Interviewer: The target is a Costars domain-containing protein from Rhabditida: MTIVSPMWIPKIAPCFPKHIEREMVQVCEVIVEYGRVSKRTGQVAIQFGELFRVYQFISDKVVGMLLRARKHKMVDFEGEMLFQRRDEEVVITLLWTPEQIAAALAK

The starting antibody Fv, with its heavy (H:) and light (L:) chains each numbered sequentially, is: VH: DVQLKQSGSSLVQPSQSLSVTCTVSGFPPTLYRIHWVRQSPGKGLEWLGVIGLFIGPLYNAAFISRLSITKDNSKSQVFFKMNSLQARDTAIYYCARSQLTNEGRPSMAYWGQGTSVTVSS VL: DIQVTQTPSSLSASLGGKVTITCKTSQDVFEYFAWYQHKPGKGPRLLIHYASTLQPGIPSRFSGSGSGRDYSFSISNLEPEDIATYYCLQSIMVFTFGGGTKLEIK

Computed backbone of the complex, before any changes:
Amino acid sequence: MTIVSPMWIPKIAPCFPKHIEREMVQVCEVIVEYGRVSKRTGQVAIQFGELFRVYQFISDKVVGMLLRARKHKMVDFEGEMLFQRRDEEVVITLLWTPEQIAAALAK
Amino acid sequence: DVQLKQSGSSLVQPSQSLSVTCTVSGFPPTLYRIHWVRQSPGKGLEWLGVIGLFIGPLYNAAFISRLSITKDNSKSQVFFKMNSLQARDTAIYYCARSQLTNEGRPSMAYWGQGTSVTVSS
Amino acid sequence: DIQVTQTPSSLSASLGGKVTITCKTSQDVFEYFAWYQHKPGKGPRLLIHYASTLQPGIPSRFSGSGSGRDYSFSISNLEPEDIATYYCLQSIMVFTFGGGTKLEIK
Repeated sequence: MTIVSPMWIPKIAPCFPKHIEREMVQVCEVIVEYGRVSKRTGQVAIQFGELFRVYQFISDKVVGMLLRARKHKMVDFEGEMLFQRRDEEVVITLLWTPEQIAAALAK
Repeated sequence: DVQLKQSGSSLVQPSQSLSVTCTVSGFPPTLYRIHWVRQSPGKGLEWLGVIGLFIGPLYNAAFISRLSITKDNSKSQVFFKMNSLQARDTAIYYCARSQLTNEGRPSMAYWGQGTSVTVSS
Repeated sequence: DIQVTQTPSSLSASLGGKVTITCKTSQDVFEYFAWYQHKPGKGPRLLIHYASTLQPGIPSRFSGSGSGRDYSFSISNLEPEDIATYYCLQSIMVFTFGGGTKLEIK
């Protein structure tokens, strides 16, 4: 997965959705903090099981936030749903760079 | 190169406030969390709080009533304020940031130079 | 709040020897756990993160282990520059330092 440059966010379709919520950015912030940078792609990624364990200190709604973030093309992962025991090794990949996230929220 | 540079006062009268500014360079400041830690001669290291983009500010419960952490991303600055200082608050105050590496695990790897604060009697 | 209990509070050991410091947390911290060295007049120095991973530039005579609520840190082949106070840190969201261990070399 190739990192998309910052110019994709305000000036390139798909448009940056106006209803990006605090909770979706919070998930991305946690992924940046606890995830690892892929040497192949330069993207930050984390296994779902690890993200779930960390996120229980924030809220119990991480699966819902991940599904919404994927809909807005902020993250990507395989499967239509995420289940704690079944999907612990599923990789959640951050599609936005930390810089893109920061720029989107400075507006 | 990651740098955290601290400013602010070093001598405070009892019951007054401490303000310290941490200026961050060498990385985009808005997505990383900045922690505050103090070191006192008798108590060692104490974690005081953290601020990130939407995570935080979070505070050590013992300090929450008199502590305020804020930021100005346009200036790459984080502001630490602690009210009602007493002699027991004499310490070296640090800002710190986790390392953004291919390991990505939270740890305070980058430290400011410290701000020595003496609360006069 | 996650409580962290660090033992012992002080140690005295011989050059070339080995010491072990332990920390216990009030709840599982999933190896989000670190060890710091602090010397007078200097800022804290990160030695180990994620329970057992050495920071770049830290000698392999430093080691860490543990999981769940129980974490250990060891220094082997003690050298004079190891005189310091050592702190553990749980690093999940709201951080907590242990009370510290002063190491002296006799």

Designer: Every structure and effect here is predicted, and none comes from a binding measurement.

Interviewer: Does L:I92W, in CDR-L3, hurt binding?

Designer: Yes, predicted binding falls sharply. The isoleucine rests against V54 and F57 on a target helix. Tryptophan may be too bulky there, but the mutant has no reliable pose to confirm that.

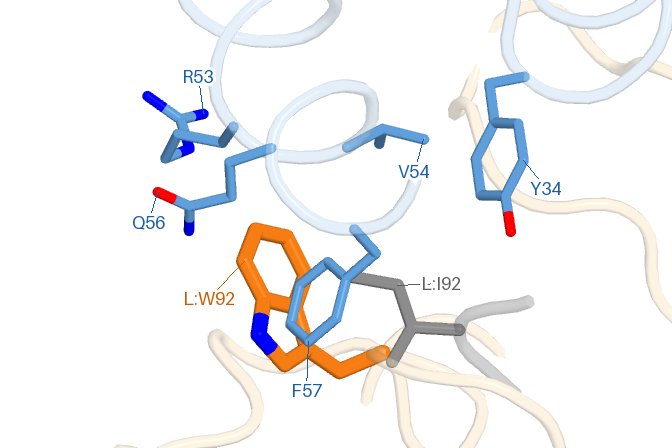
L:I92W overlaid on the earlier pose near target Y34, V54 and F57, with the old side chain gray, the new one orange and target residues blue. Dashes in these pictures mark polar contacts in a single prediction; a bond that most other predictions lack is treated as absent in the text.

Interviewer: Which way does affinity move with H:I55P, in CDR-H2?

Designer: Downward, in the prediction. Isoleucine packs against target Q26 and E29 and makes a backbone hydrogen bond to E29. Proline, which lacks a backbone NH, keeps no stable contact, although H:L53 gains packing on E29.

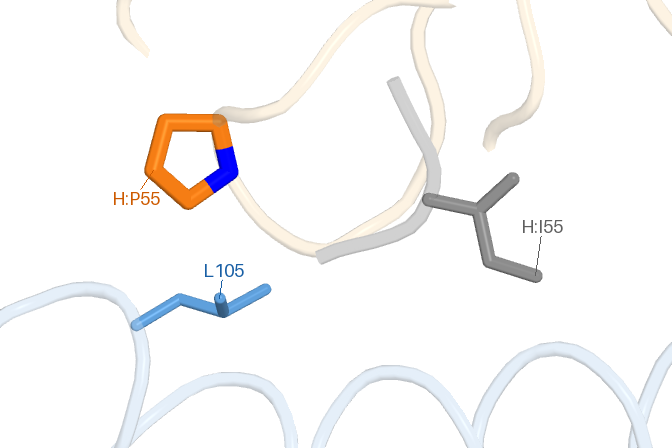
H:I55P near target L105, with the old binder overlaid on the new pose.

Interviewer: Should H:F54I with H:E103R be avoided?

Designer: Not necessarily; the pair is predicted to be neutral. H:I54 trades target V25 for Q26 and keeps its backbone bond to E29, but loses the one to R22. In CDR-H3, H:R103 brings positive charge near target R36, which the glutamate only grazes. Their effects may offset each other. The starting design remains the baseline.

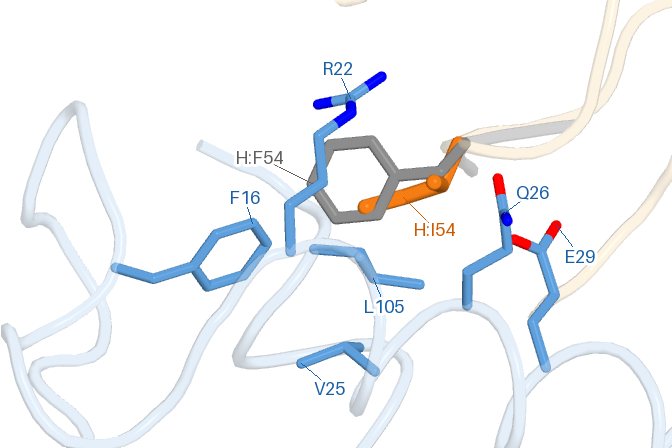
H:F54I with target R22, V25, Q26, E29 and L105.

Interviewer: Does L:Y32I, in CDR-L1, hurt binding?

Designer: Yes, modelled binding weakens. Tyrosine packs against target Y34 and V54 and hydrogen-bonds to E50. Isoleucine keeps only Y34, so the ring's reach and its hydroxyl both seem useful.

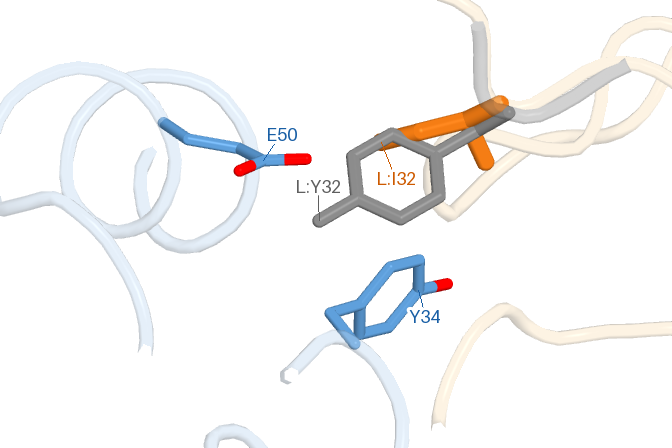
L:Y32I with target Y34 and E50, the old binder overlaid on the new pose.

Interviewer: Where does affinity go with H:G52S, in CDR-H2?

Designer: Predicted affinity stays put. Serine hydrogen-bonds to target E29, which glycine merely brushes. The bond may only repay the cost of displacing water, and the mutation is not kept.

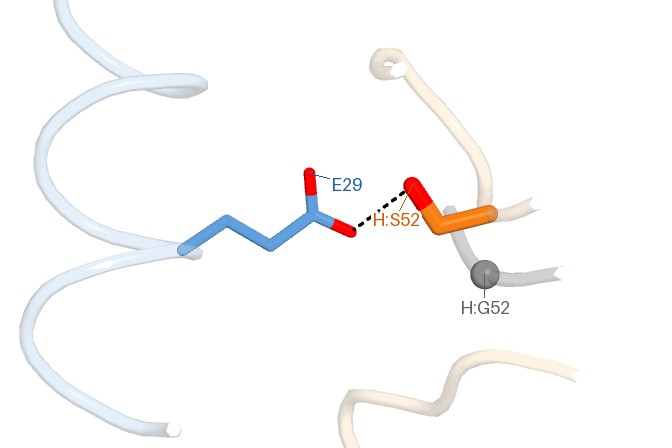
H:G52S with target E29.

Interviewer: Should H:P57A, in the same loop, be avoided?

Designer: No, it boosts predicted binding and becomes the baseline. Proline has no lasting target contact, and alanine only skims W8 through K11. However, the pose shifts: H:L31 gains target E99, and H:L53 gains E29 and V32. Removing the rigid proline probably lets the loop settle better.

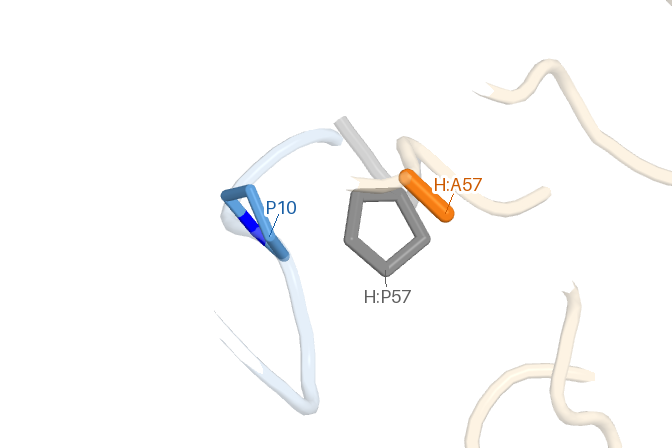
H:P57A near target P10, with the old binder overlaid on the new pose.

Interviewer: Does L:F30G, in CDR-L1, hurt binding?

Designer: Yes, binding is expected to drop. Phenylalanine lies against target R53, and aromatic rings make good partners for arginine. Glycine gives up almost all of that contact.

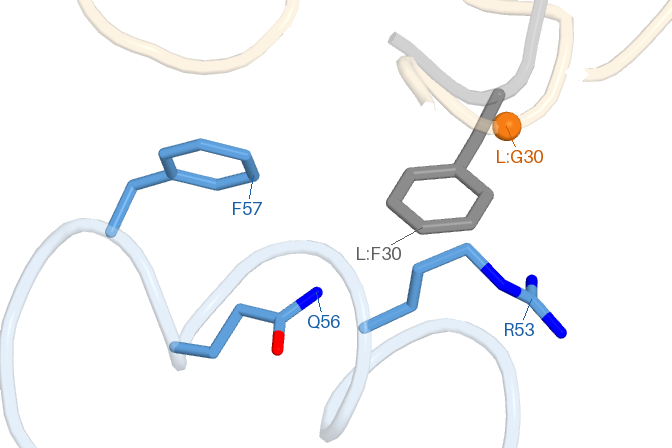
L:F30G with target R53, Q56 and F57.

Interviewer: Which direction does affinity take with H:A57Y?

Designer: Computed affinity goes down, although tyrosine packs against target P10, which alanine hardly reaches. The contacts don't explain the loss. With proline also behind alanine, this position seems to prefer a small residue that leaves the backbone free.

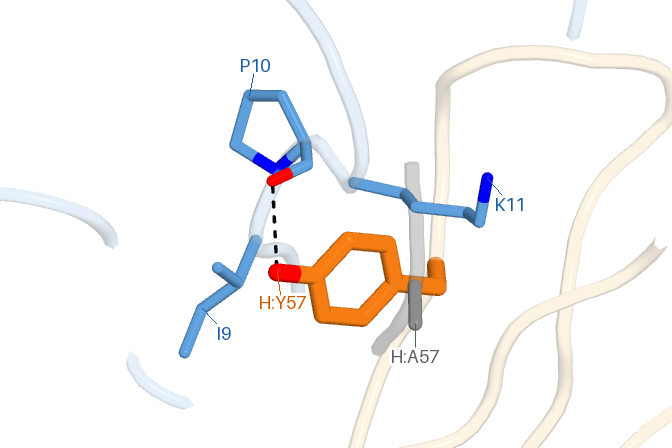
H:A57Y with target I9, P10 and K11.

Interviewer: Should H:F54W with L:S91K be avoided?

Designer: Yes, predicted binding drops. In the current pose, H:F54 sits among target V25, E29, P98, I101, A102 and L105. Tryptophan gains C28 and loses A102, while L:K91 in CDR-L3 keeps serine's backbone bond to target Y34. Either larger side chain could be responsible.

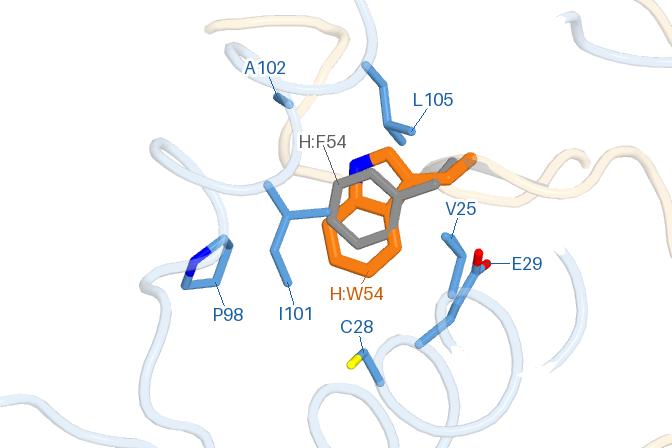
H:F54W with target V25, C28, E29, I101, A102 and L105.

Interviewer: Does H:T30V with H:I55P hurt binding?

Designer: Yes, the model puts it below the baseline. In CDR-H1, valine packs against target A102, whereas threonine only grazes P98 and E99. Proline again loses the contacts of H:I55, and the pose shifts, taking H:L31 off E99 and H:L53 off V32. Proline is the likelier cause, given its earlier result alone.

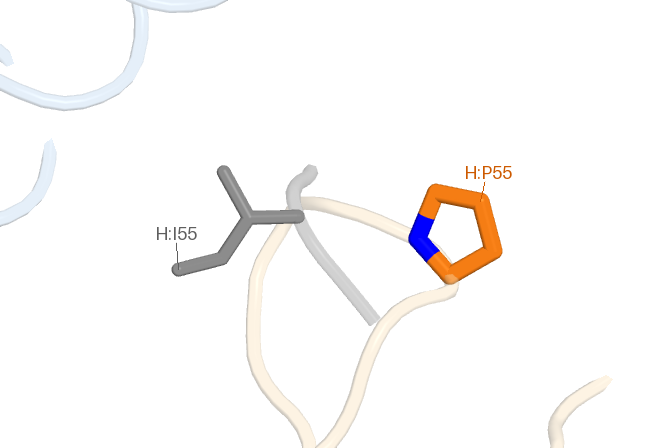
H:I55P with the old binder overlaid on the new pose and no target residue near enough to draw.

Interviewer: Which way does affinity move with H:I55Y?

Designer: Downward, by prediction. Tyrosine has a backbone NH, yet it too loses the E29 bond and the packing on target V25, Q26 and E29, and the pose shifts. Isoleucine's compact shape probably helps hold the backbone in place.

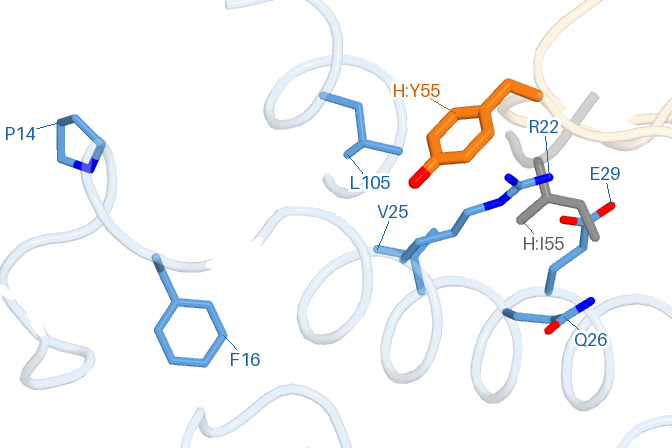
H:I55Y with target R22, V25, Q26 and E29.

Interviewer: Should L:M93I, in CDR-L3, be avoided?

Designer: No, modelled binding improves, and this becomes the baseline. Isoleucine keeps methionine's backbone bond to target Y34 and its packing on Y34, V54, F57 and I58, and adds W8. A stiffer, branched side chain may fill this hydrophobic patch better.

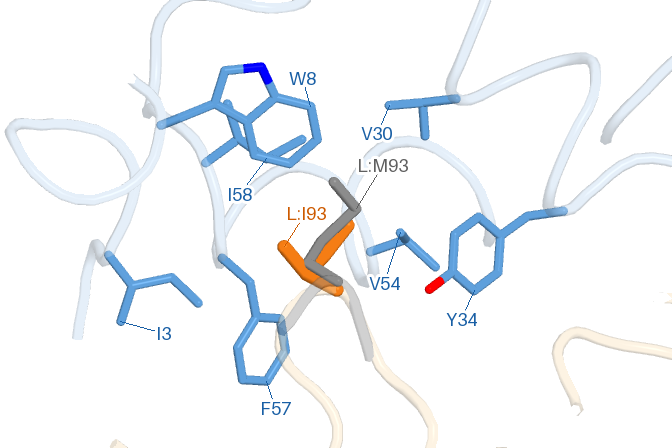
L:M93I with target W8, Y34, V54, F57 and I58.

Interviewer: Does H:F54W with L:V94N hurt binding?

Designer: Yes, predicted binding weakens. Tryptophan adds target C28 and V32 but loses A102, and asparagine packs against target M7, which valine scarcely meets. L:S91 and L:I93 lose their backbone bonds to Y34, while L:I92 gains one. That rearrangement may be costly, but neither mutation is isolated.

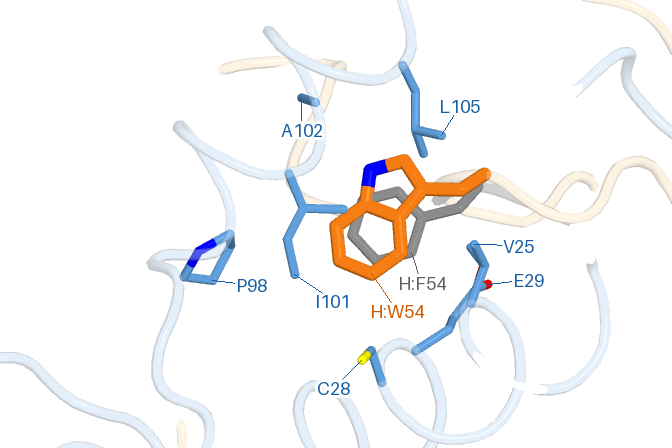
H:F54W with target V25, C28, E29, P98, I101 and L105.

Interviewer: Where does affinity go with H:G56R, in CDR-H2?

Designer: It is expected to fall. Glycine just brushes target P10, while arginine comes near target R22, and H:F54 loses its backbone bond to E29. Charge repulsion and lost glycine flexibility could both contribute.

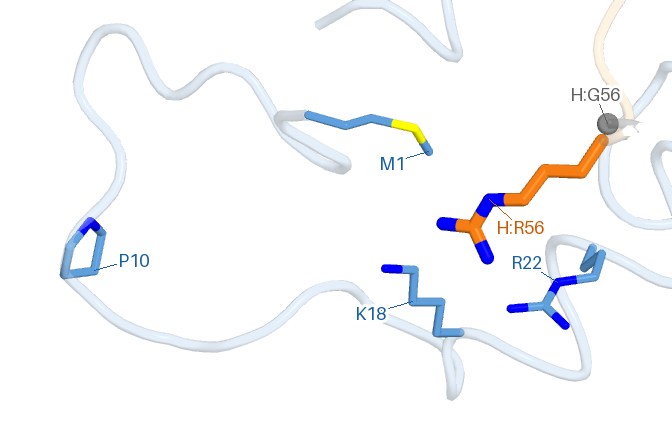
H:G56R with target P10, K18 and R22.

Interviewer: Should H:R33S, in CDR-H1, be avoided?

Designer: Yes, predicted binding drops steeply. Arginine forms salt bridges with target E29 and E33, while serine manages only a hydrogen bond to E33. The pose shifts, and H:L53 loses its hold on E29 and V32. The long, positive side chain appears to anchor this region.

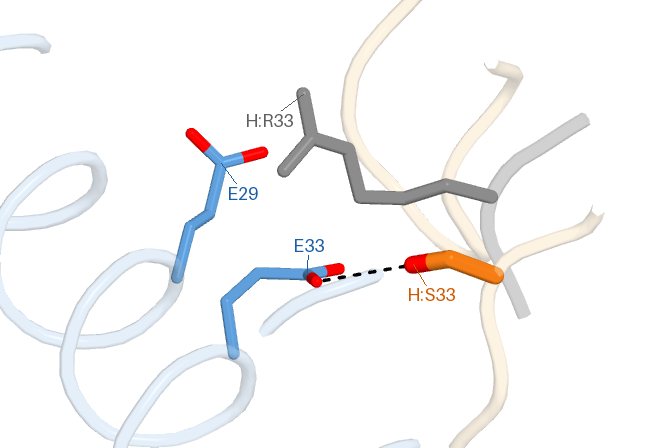
H:R33S with target E29 and E33.

Interviewer: Does H:L53M with H:T101L hurt binding?

Designer: No, it helps in the prediction, and both are kept. Methionine retains leucine's contacts with target E29 and V32 and adds E33. In CDR-H3, threonine packs only against target G35, whereas leucine reaches V32 and the strand residues R36, V37 and V44. Extra hydrophobic burial is a plausible reason, though the credit cannot be divided.

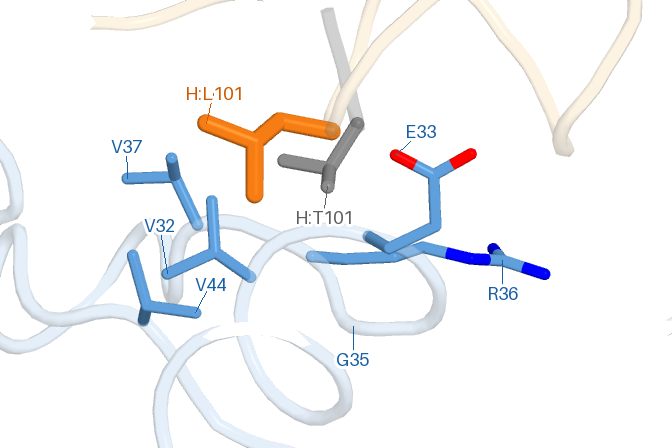
H:T101L with target V32, G35, R36, V37 and V44.

Interviewer: Which design is best overall?

Designer: The one carrying H:L53M, H:P57A, H:T101L and L:M93I, which has a confidently modelled interface and is predicted to bind far better than the start: VH: DVQLKQSGSSLVQPSQSLSVTCTVSGFPPTLYRIHWVRQSPGKGLEWLGVIGMFIGALYNAAFISRLSITKDNSKSQVFFKMNSLQARDTAIYYCARSQLLNEGRPSMAYWGQGTSVTVSS VL: DIQVTQTPSSLSASLGGKVTITCKTSQDVFEYFAWYQHKPGKGPRLLIHYASTLQPGIPSRFSGSGSGRDYSFSISNLEPEDIATYYCLQSIIVFTFGGGTKLEIK

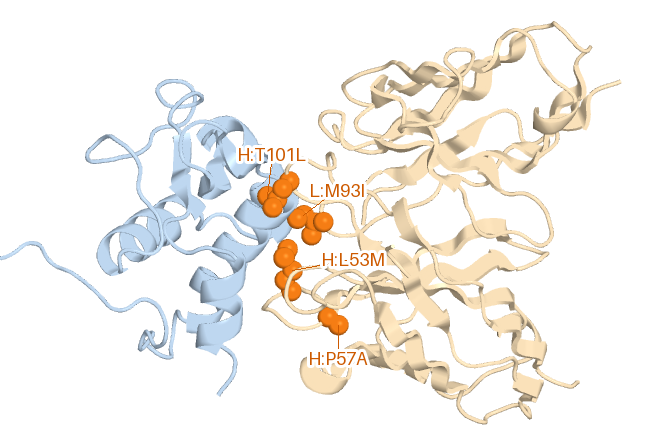
The final complex, with the target pale blue, the binder pale orange and side chains changed from the start as orange spheres.

Interviewer: What does this target want from a binder?

Designer: The predictions favor arginine at H:33 to pair with target E29 and E33, and hydrophobic residues at H:53 to H:55 whose backbones also bond to E29. In the best design, these are methionine, phenylalanine and isoleucine, with alanine nearby at H:57 and leucine at H:101 reaching the target's strands.

On the light chain, they favor isoleucines at L:92 and L:93 against the patch around target V54 and F57, tyrosine at L:32 for Y34 and E50, and phenylalanine at L:30 for R53.

They disfavor tryptophan at L:92, proline or tyrosine at H:55 and H:57, arginine at H:56, and trimming H:R33, L:F30 or L:Y32. An added contact alone does not guarantee better predicted binding.